# Fitting a helical minibinder to a PadR family regulator

Arginines, tyrosines and exposed backbone sit close together on this site of a PadR family transcriptional regulator from a Gemmatimonadota bacterium. A binder must cover the greasy parts while giving polar groups partners as good as the water they lose.

Target sequence: MPGITPLTYQILLALADGDGHGYGIIKEIEQRSGSTSAPSTGALYLALQRMEGEGLIQEAPARPGDDARRRYYRLSAKGRRRAEQESIHLAVLVAAARDKKLIVGGAS

Starting binder, 75 residues: DEEEKKFEKLLEELIKKFIEAMKGAKSEEEKEKIFDKFAKTFEALAEEADDEKLREIAFDFMDELFDLFEAFMKQ

This is the structural model for those sequences.
């Protein structure tokens, strides 16, 4: 399967445990990867648009009590399968990197 | 709250300017460039604020900006 971009995978991860909106998604990416590695705001929203068009994510209901402007997303079944496939692929590469001693620390 | 209300009014004015710019755009490429310009402005304001609540407000307005962008792209 053709690879997905790192940003696409990060968004899928951010939505894996429940619905998320733009601020929640970018906060999780920043927390995971640091603020200097986070996408620009425009890049995030254009990626969300492309992922929705590809059927990887879908709009989710607004949450009562939240700002009415917030737009929530959730993983589709296709998006979850794609995230699972990419996770397996990355796990194989991480194992190889550990074997070659490119990862300091961690369990082997 | 006075600071939050002032920040919201600033962002509301930017939304109005975005709408005016989008009305003048003739192509999807122009509309995308306008969206990118305004998104960068909202991001810069959020970073300059250096305040979690103001940053959250800026992103709420980004969701509105994006909704408007999509509406204009369907025209």
């Amino acid at each position: 399967m053709p690879g997905i971009t790192p940003l696409t995978y990060q968004i899928l991860l951010a939505l894996a445990d429940g619905d998320g909106h733009g601020y929640g998604i970018i906060k999780e990416i920043e927390q995971r990867s640091g603020s200097t590695s986070a996408p620009s705001t425009g890049a995030l929203y254009l990626a969300l648009q492309r992922m929705e068009g590809e059927g990887l994510i879908q709009e989710a209901p607004a949450r009562p009590g939240d700002d009415a402007r917030r737009r929530y997303y959730r993983l589709s079944a296709k998006g979850r399968r794609r995230a699972e496939q990419e996770s397996i692929h990355l796990a194989v590469l991480v194992a190889a990197a550990r074997d070659k001693k490119l990862i300091v620390g961690g369990a082997s | 709250d006075e600071e939050e209300k002032k920040f919201e009014k600033l962002l509301e004015e930017l939304i109005k300017k975005f709408i005016e710019a989008m009305k003048g755009a003739k192509s999807e490429e122009e509309k995308e460039k306008i969206f990118d310009k305004f998104a960068k402005t909202f991001e810069a304001l959020a970073e300059e604020a250096d305040d979690e609540k103001l940053r959250e407000i800026a992103f709420d307005f980004m969701d509105e900006l994006f909704d408007l962008f999509e509406a204009f792209m369907k025209q």

Every structure and binding effect here is a computer prediction, not a measurement. The binder meets the target mainly with helix 3, supported by helix 2. Each step mutates the incumbent, the best design so far, and is compared with it.

## The target's arginine loop and Y45

Step 1 mutates F to Y at position 61, where the binder's helix 3 rests against target loop residue R69. The binder is predicted to end up binding about as well as before. The new hydroxyl hydrogen bonds to R69, but an exposed bond may gain little over water. The incumbent stays.

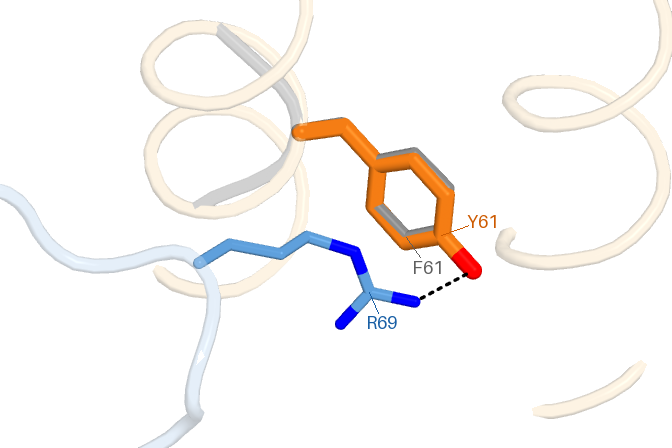
F to Y at position 61 beside target R69, with the old side chain gray, the new one orange and target residues blue. Dashes in these pictures mark polar contacts in a single prediction; the text follows the consensus of the predictions, so the two can differ.

Step 2 pairs E to Q at position 52 with D to Y at position 63. Binder E52 hydrogen bonds to target Y23 and forms a salt bridge with K27. Binder D63 hydrogen bonds to target Y45 and the R71 backbone, and packs against Y45 and R70. Following these mutations, the binder is expected to bind far less tightly, and it has no reliable pose. A bulky ring may not fit where the short carboxylate sits, though the charge lost at 52 could also matter.

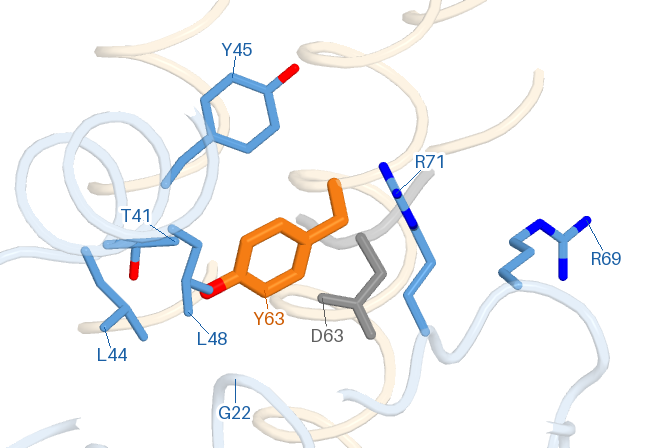
D to Y at position 63 among target residues including Y45, R69 and R71.

Step 3 mutates D to Q at both positions 60 and 63. Binder D60 forms a salt bridge with target R70 while lying against the like-charged target D67; binder D63 bonds to Y45 and the R71 backbone. Against the incumbent, this is predicted to leave a much poorer binder. No convincing complex emerges. Glutamine is longer and neutral, so it may suit this arginine-rich spot badly, but neither mutation is tested alone.

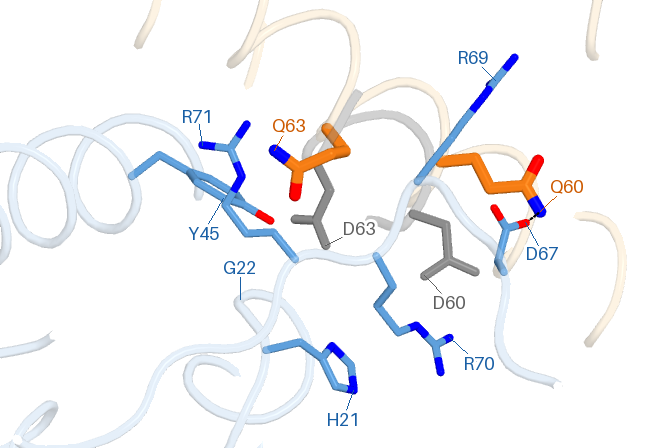
D to Q at positions 60 and 63 near target Y45, D67, R70 and R71.

## Along helix 3, from target Y23 to R71

Step 4 combines R to K at position 55 with F to Y at position 59. Binder R55 lies on target Y23 and pairs with E30, while binder F59 packs against Y23, I26 and T41. The variant is computed to bind about as strongly as the incumbent, which stays. The E30 and T41 contacts go, but both new residues keep Y23, Y59 keeps I26, and binder E52 now packs on Y23 too. These shifts may offset one another.

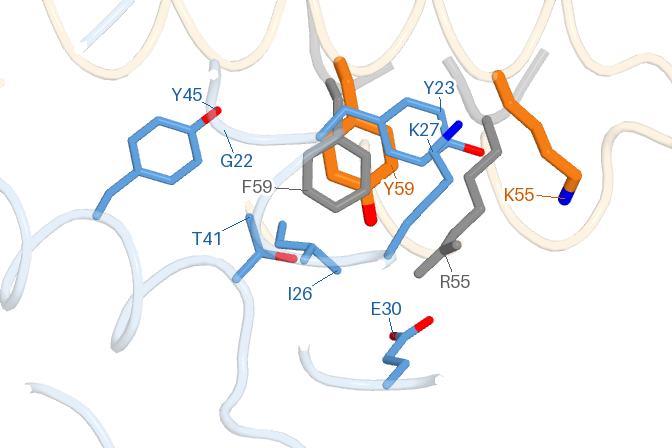
R to K at position 55 and F to Y at position 59 near target Y23, I26, E30 and T41.

Step 5 makes E to D at position 52 and E to N at position 64. Binder E52 reaches target Y23 and K27, and binder E64 lies against R69. Introducing the pair is predicted to lower binding. N64 still touches R69, but D52 only grazes Y23 and loses K27. Aspartate seems too short here, although removing a negative charge beside R69 may contribute.

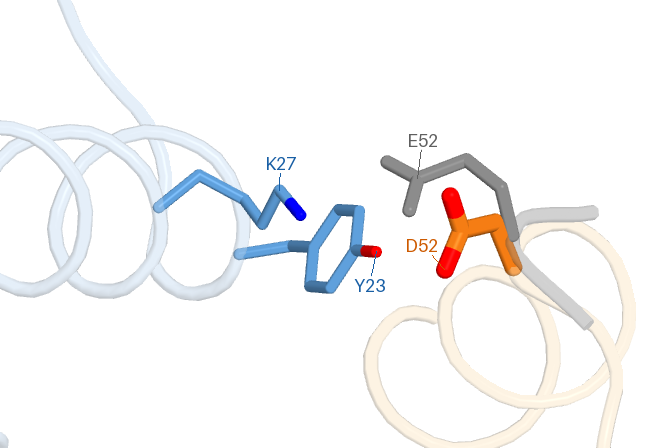
E to D at position 52 beside target Y23 and K27.

Step 6 mutates F to Y at positions 61 and 66. Binder F61 touches target R69, and binder F66 packs against Y45, Q49 and R71. Per the model, this probably leaves affinity about the same. Both rings keep their neighbors without adding hydrogen bonds, suggesting that the hydroxyls are merely tolerated. Neither mutation is kept.

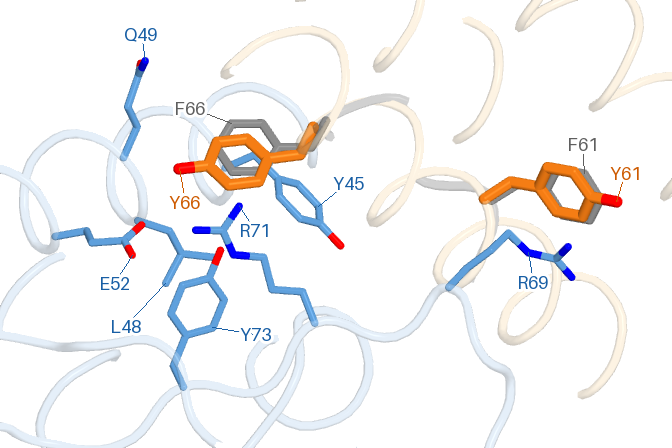
F to Y at positions 61 and 66 near target Y45, Q49, R69 and R71.

Step 7 joins E to K at position 52 with E to M at position 56. Both binder glutamates touch target Y23, and they form salt bridges with K27 and R70 respectively. With these mutations, the modelled binder ends up binding worse. K52 finds no lasting partner, and M56 keeps only Y23. Binder R55, F59 and D60 also lose contacts, with target E30, I26 and R70 respectively. Plausibly, trading acids for a positive and a neutral residue loosens the hold on this basic stretch.

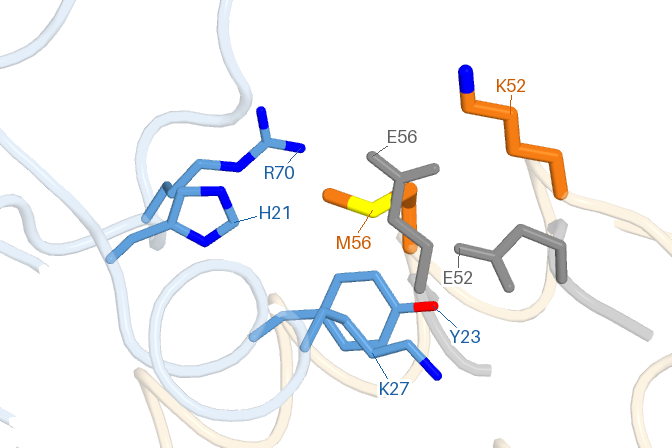
E to K at position 52 and E to M at position 56 near target Y23, K27 and R70.

## Around target T41

Step 8 mutates F to Y at position 59 and M to R at position 62. Binder F59 covers target Y23, I26 and T41, and binder M62 packs against T41 and Y45. The binder is now expected to hold the target much less tightly, and its placement becomes uncertain. Since Y59 is tolerated in step 4, suspicion falls on arginine, which would push a charge into a packed spot.

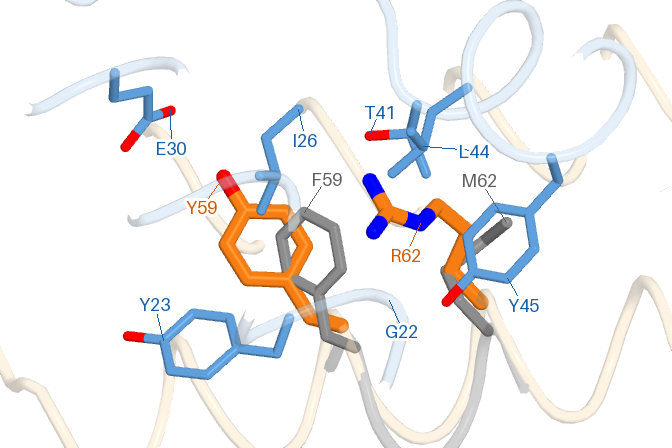
F to Y at position 59 and M to R at position 62, overlaid on the incumbent's pose near target Y23, T41 and Y45.

Step 9 mutates E to L at position 43 in helix 2. Binder E43 packs against target T41 and hydrogen bonds to it, including to its backbone. Relative to the incumbent, the prediction is a poorer binder, with no dependable pose. Leucine cannot accept hydrogen bonds, so it probably leaves T41's polar groups unpartnered.

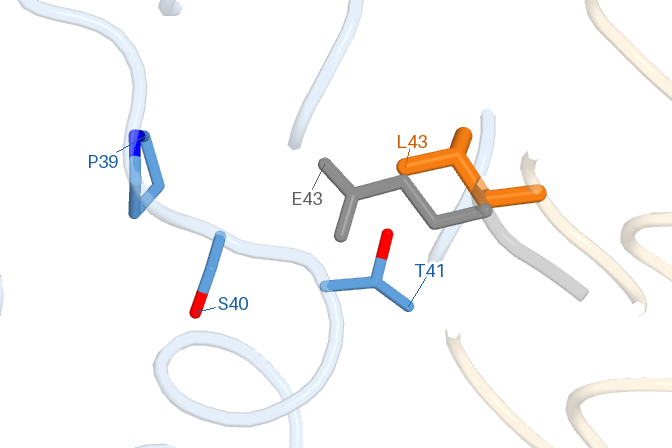
E to L at position 43 beside target P39, S40 and T41.

Step 10 combines E to L at position 43 with F to L at position 59, changing the binder's hydrogen-bonding partner for target T41 and the ring over Y23, I26 and T41. This variant is predicted to bind far more weakly than the incumbent. Again there is no trustworthy pose. The drop exceeds that of L43 alone, suggesting that leucine at 59 fills the space less well than an aromatic ring.

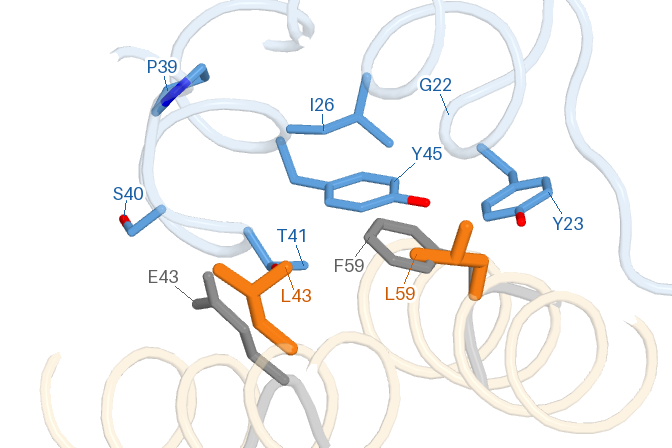
E to L at position 43 and F to L at position 59, overlaid on the incumbent's pose near target Y23, I26 and T41.

## Charged neighbors: target E30, R69 and R71

Step 11 makes R to K at position 55 and D to S at position 67. Binder R55 touches target Y23 and pairs with E30; binder D67 forms a salt bridge with R71. Introducing both is predicted to raise binding greatly, and the variant becomes the incumbent. K55 keeps Y23, S67 hydrogen bonds to R71, and binder E52 gains packing on Y23. Yet the E30 bridge goes, as do binder E56's bridge to R70 and D60's packing on it.

The contacts do not readily explain the gain. Serine may ease crowding among the binder's acids while still serving R71, but neither mutation is isolated.

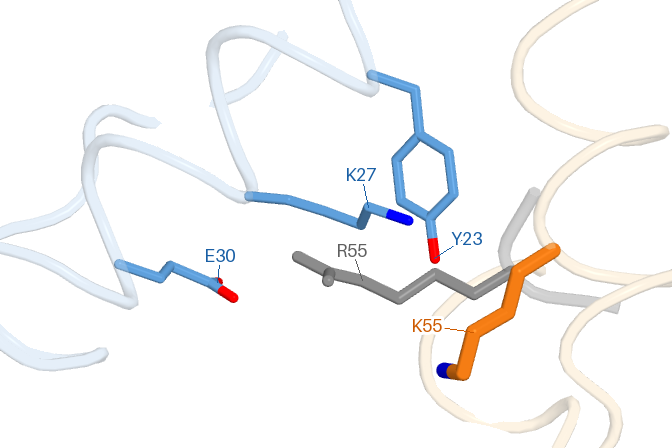
R to K at position 55 near target Y23, K27 and E30.

Step 12 returns to F to Y at position 61, against target R69, in the new background. Per the model, it probably boosts affinity, and it is carried forward. Y61 packs on R69 and hydrogen bonds to it, while binder D63 loses its packing on Y45. The same bond brings no clear gain in step 1, so its value apparently depends on the surrounding residues.

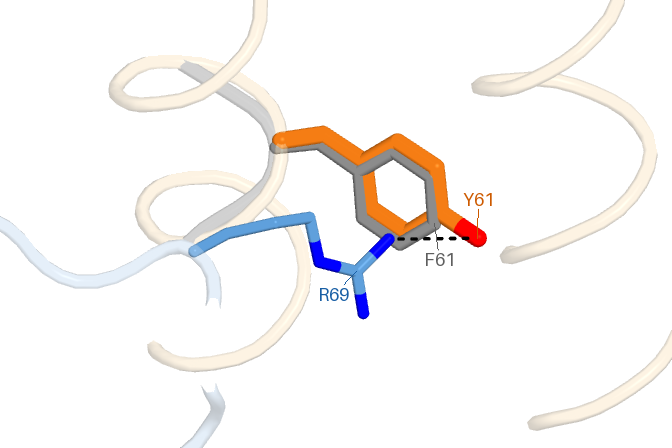
F to Y at position 61 beside target R69.

Step 13 mutates E to K at position 64. In the incumbent, binder E64 both packs against target R69 and forms a salt bridge with it. The computed result is a binder that binds far worse. K64 still touches R69, but the bridge is gone, and attraction has presumably become repulsion.

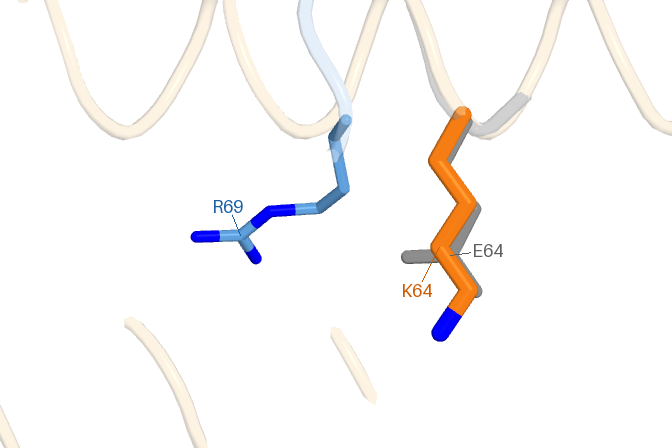
E to K at position 64 beside target R69.

Step 14 pairs E to K at position 43 with E to A at position 64, replacing the binder's partners for the target's T41 backbone and R69. Following this, the binder is expected to bind far less tightly. K43 leaves T41 for a salt bridge with target E30, A64 keeps only packing on R69, and binder F35 picks up G42. The new contacts apparently cannot repay what the two carboxylates provide.

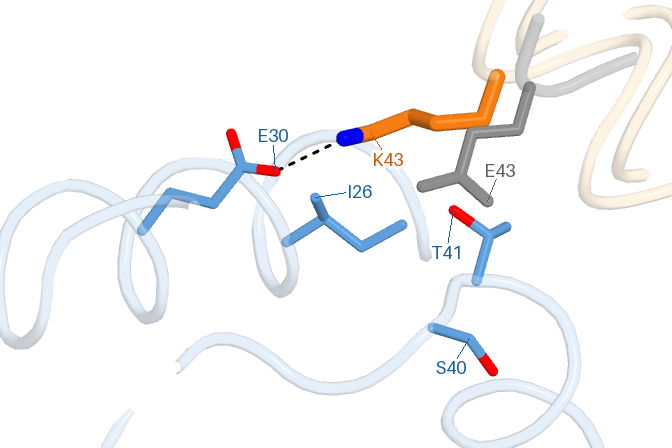
E to K at position 43 near target E30, S40 and T41.

Step 15 mutates K to Y at position 55, where the binder's lysine now only brushes target Y23. Against the incumbent, tyrosine is predicted to make a poorer binder. Y55 packs on Y23, and binder F59, D60 and D63 gain packing on target G22, R70 and Y45 respectively. However, binder E52 loses its packing on Y23. The ring may displace it, though the contacts give no clear explanation.

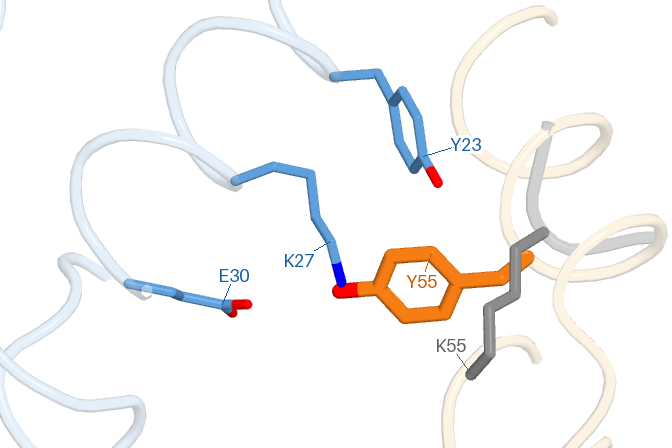
K to Y at position 55 near target Y23, K27 and E30.

## Target G42 and L46, then back to R70

Step 16 makes M the residue at position 36 and K the residue at position 38, through D to M and F to K in helix 2. Binder D36 skims target S40, G42 and A43, while binder F38 has no persistent target contact. The variant is computed to bind more strongly and becomes the incumbent. M36 packs on G42 and L46, whereas K38 stays clear of the target. A flexible nonpolar side chain plausibly suits this patch better than an acid, although an indirect effect of K38 is possible.

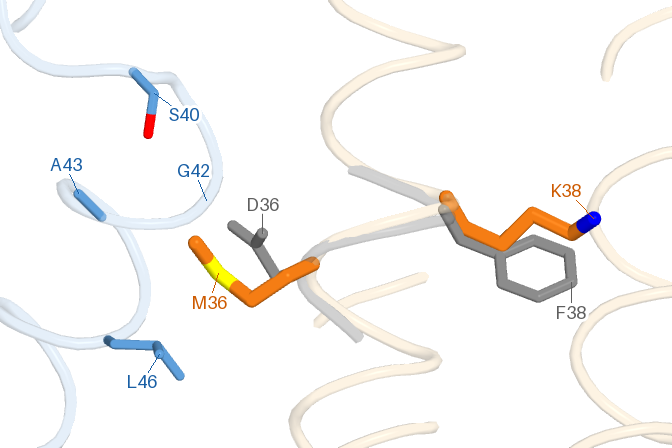
D to M at position 36 and F to K at position 38, with target S40, G42, A43 and L46.

Step 17 mutates D to Y at position 60, where the binder's aspartate pairs with target R70 but sits against target D67. Introducing tyrosine is predicted to leave binding essentially intact, and the incumbent stays. Y60 packs on both target residues, and binder E56 gains salt bridges with K27 and R70. These contacts and the relief of repulsion may balance the lost bridge.

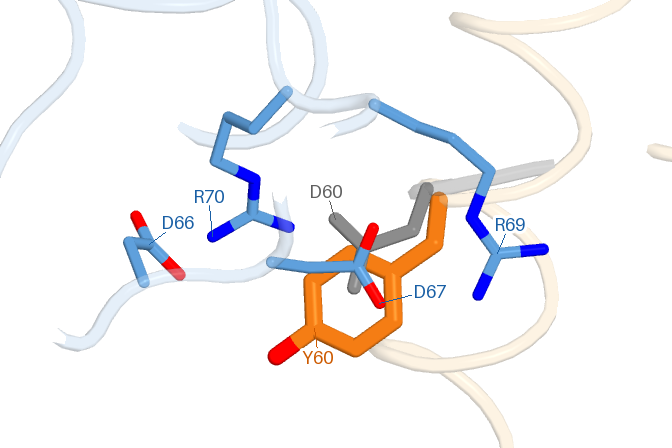
D to Y at position 60 near target D67, R69 and R70.

Step 18 mutates D to R at position 63. Binder D63 hydrogen bonds to target Y45 and the R71 backbone, and packs against R70. Per the model, affinity probably falls sharply, and no credible pose remains. Arginine brings bulk and positive charge to a loop already rich in arginines. Together with steps 2 and 3, this suggests a need for a short hydrogen-bond acceptor.

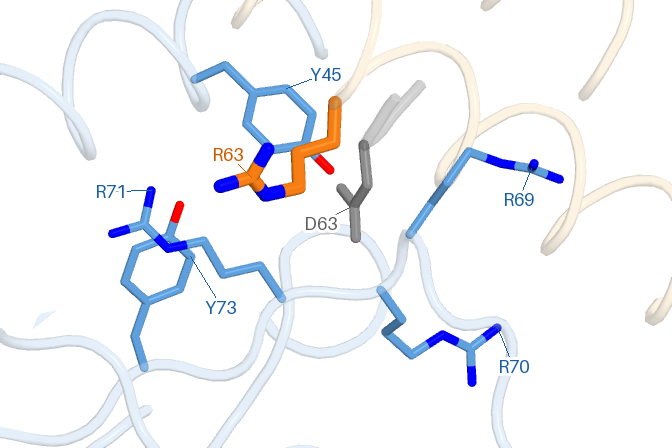
D to R at position 63 among target Y45, R69, R70, R71 and Y73.

## What this target wants

The best design is the incumbent from step 16: DEEEKKFEKLLEELIKKFIEAMKGAKSEEEKEKIFMKKAKTFEALAEEADDEKLKEIAFDYMDELFSLFEAFMKQ

It carries D to M at position 36, F to K at 38, R to K at 55, F to Y at 61 and D to S at 67. Its interface is confidently modelled, and it is predicted to bind far better than the start.

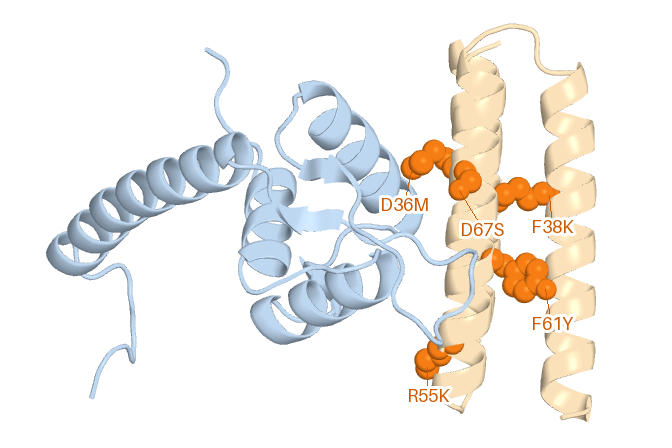
The final complex, with the target pale blue, the binder pale orange and side chains that differ from the start as orange spheres.

The predictions favor a nonpolar center bordered by well-placed acids. The binder's center has an aromatic ring at 59 over target Y23 and I26, methionine at 62 against T41 and Y45, and a ring at 66 against Y45, Q49 and R71. Binder F35 and F69, both untested, join M36 in covering target L46.

Around that center, the model prefers binder D63 for target Y45 and the R71 backbone, E43 for T41, E64 for R69, and the reach of E52 for Y23 and K27. Lysine at 55 with serine at 67 is favored as a pair, and in that setting so is tyrosine at 61. Position 60 accepts aspartate or tyrosine.

The predictions argue against positive charge at binder positions 63 and 64 and, on evidence from paired mutations, at 43, 52 and 62. They also disfavor larger residues at 63, leucine at 43 or 59, and tyrosine at 55. Extra contacts alone do not ensure a predicted gain on this site.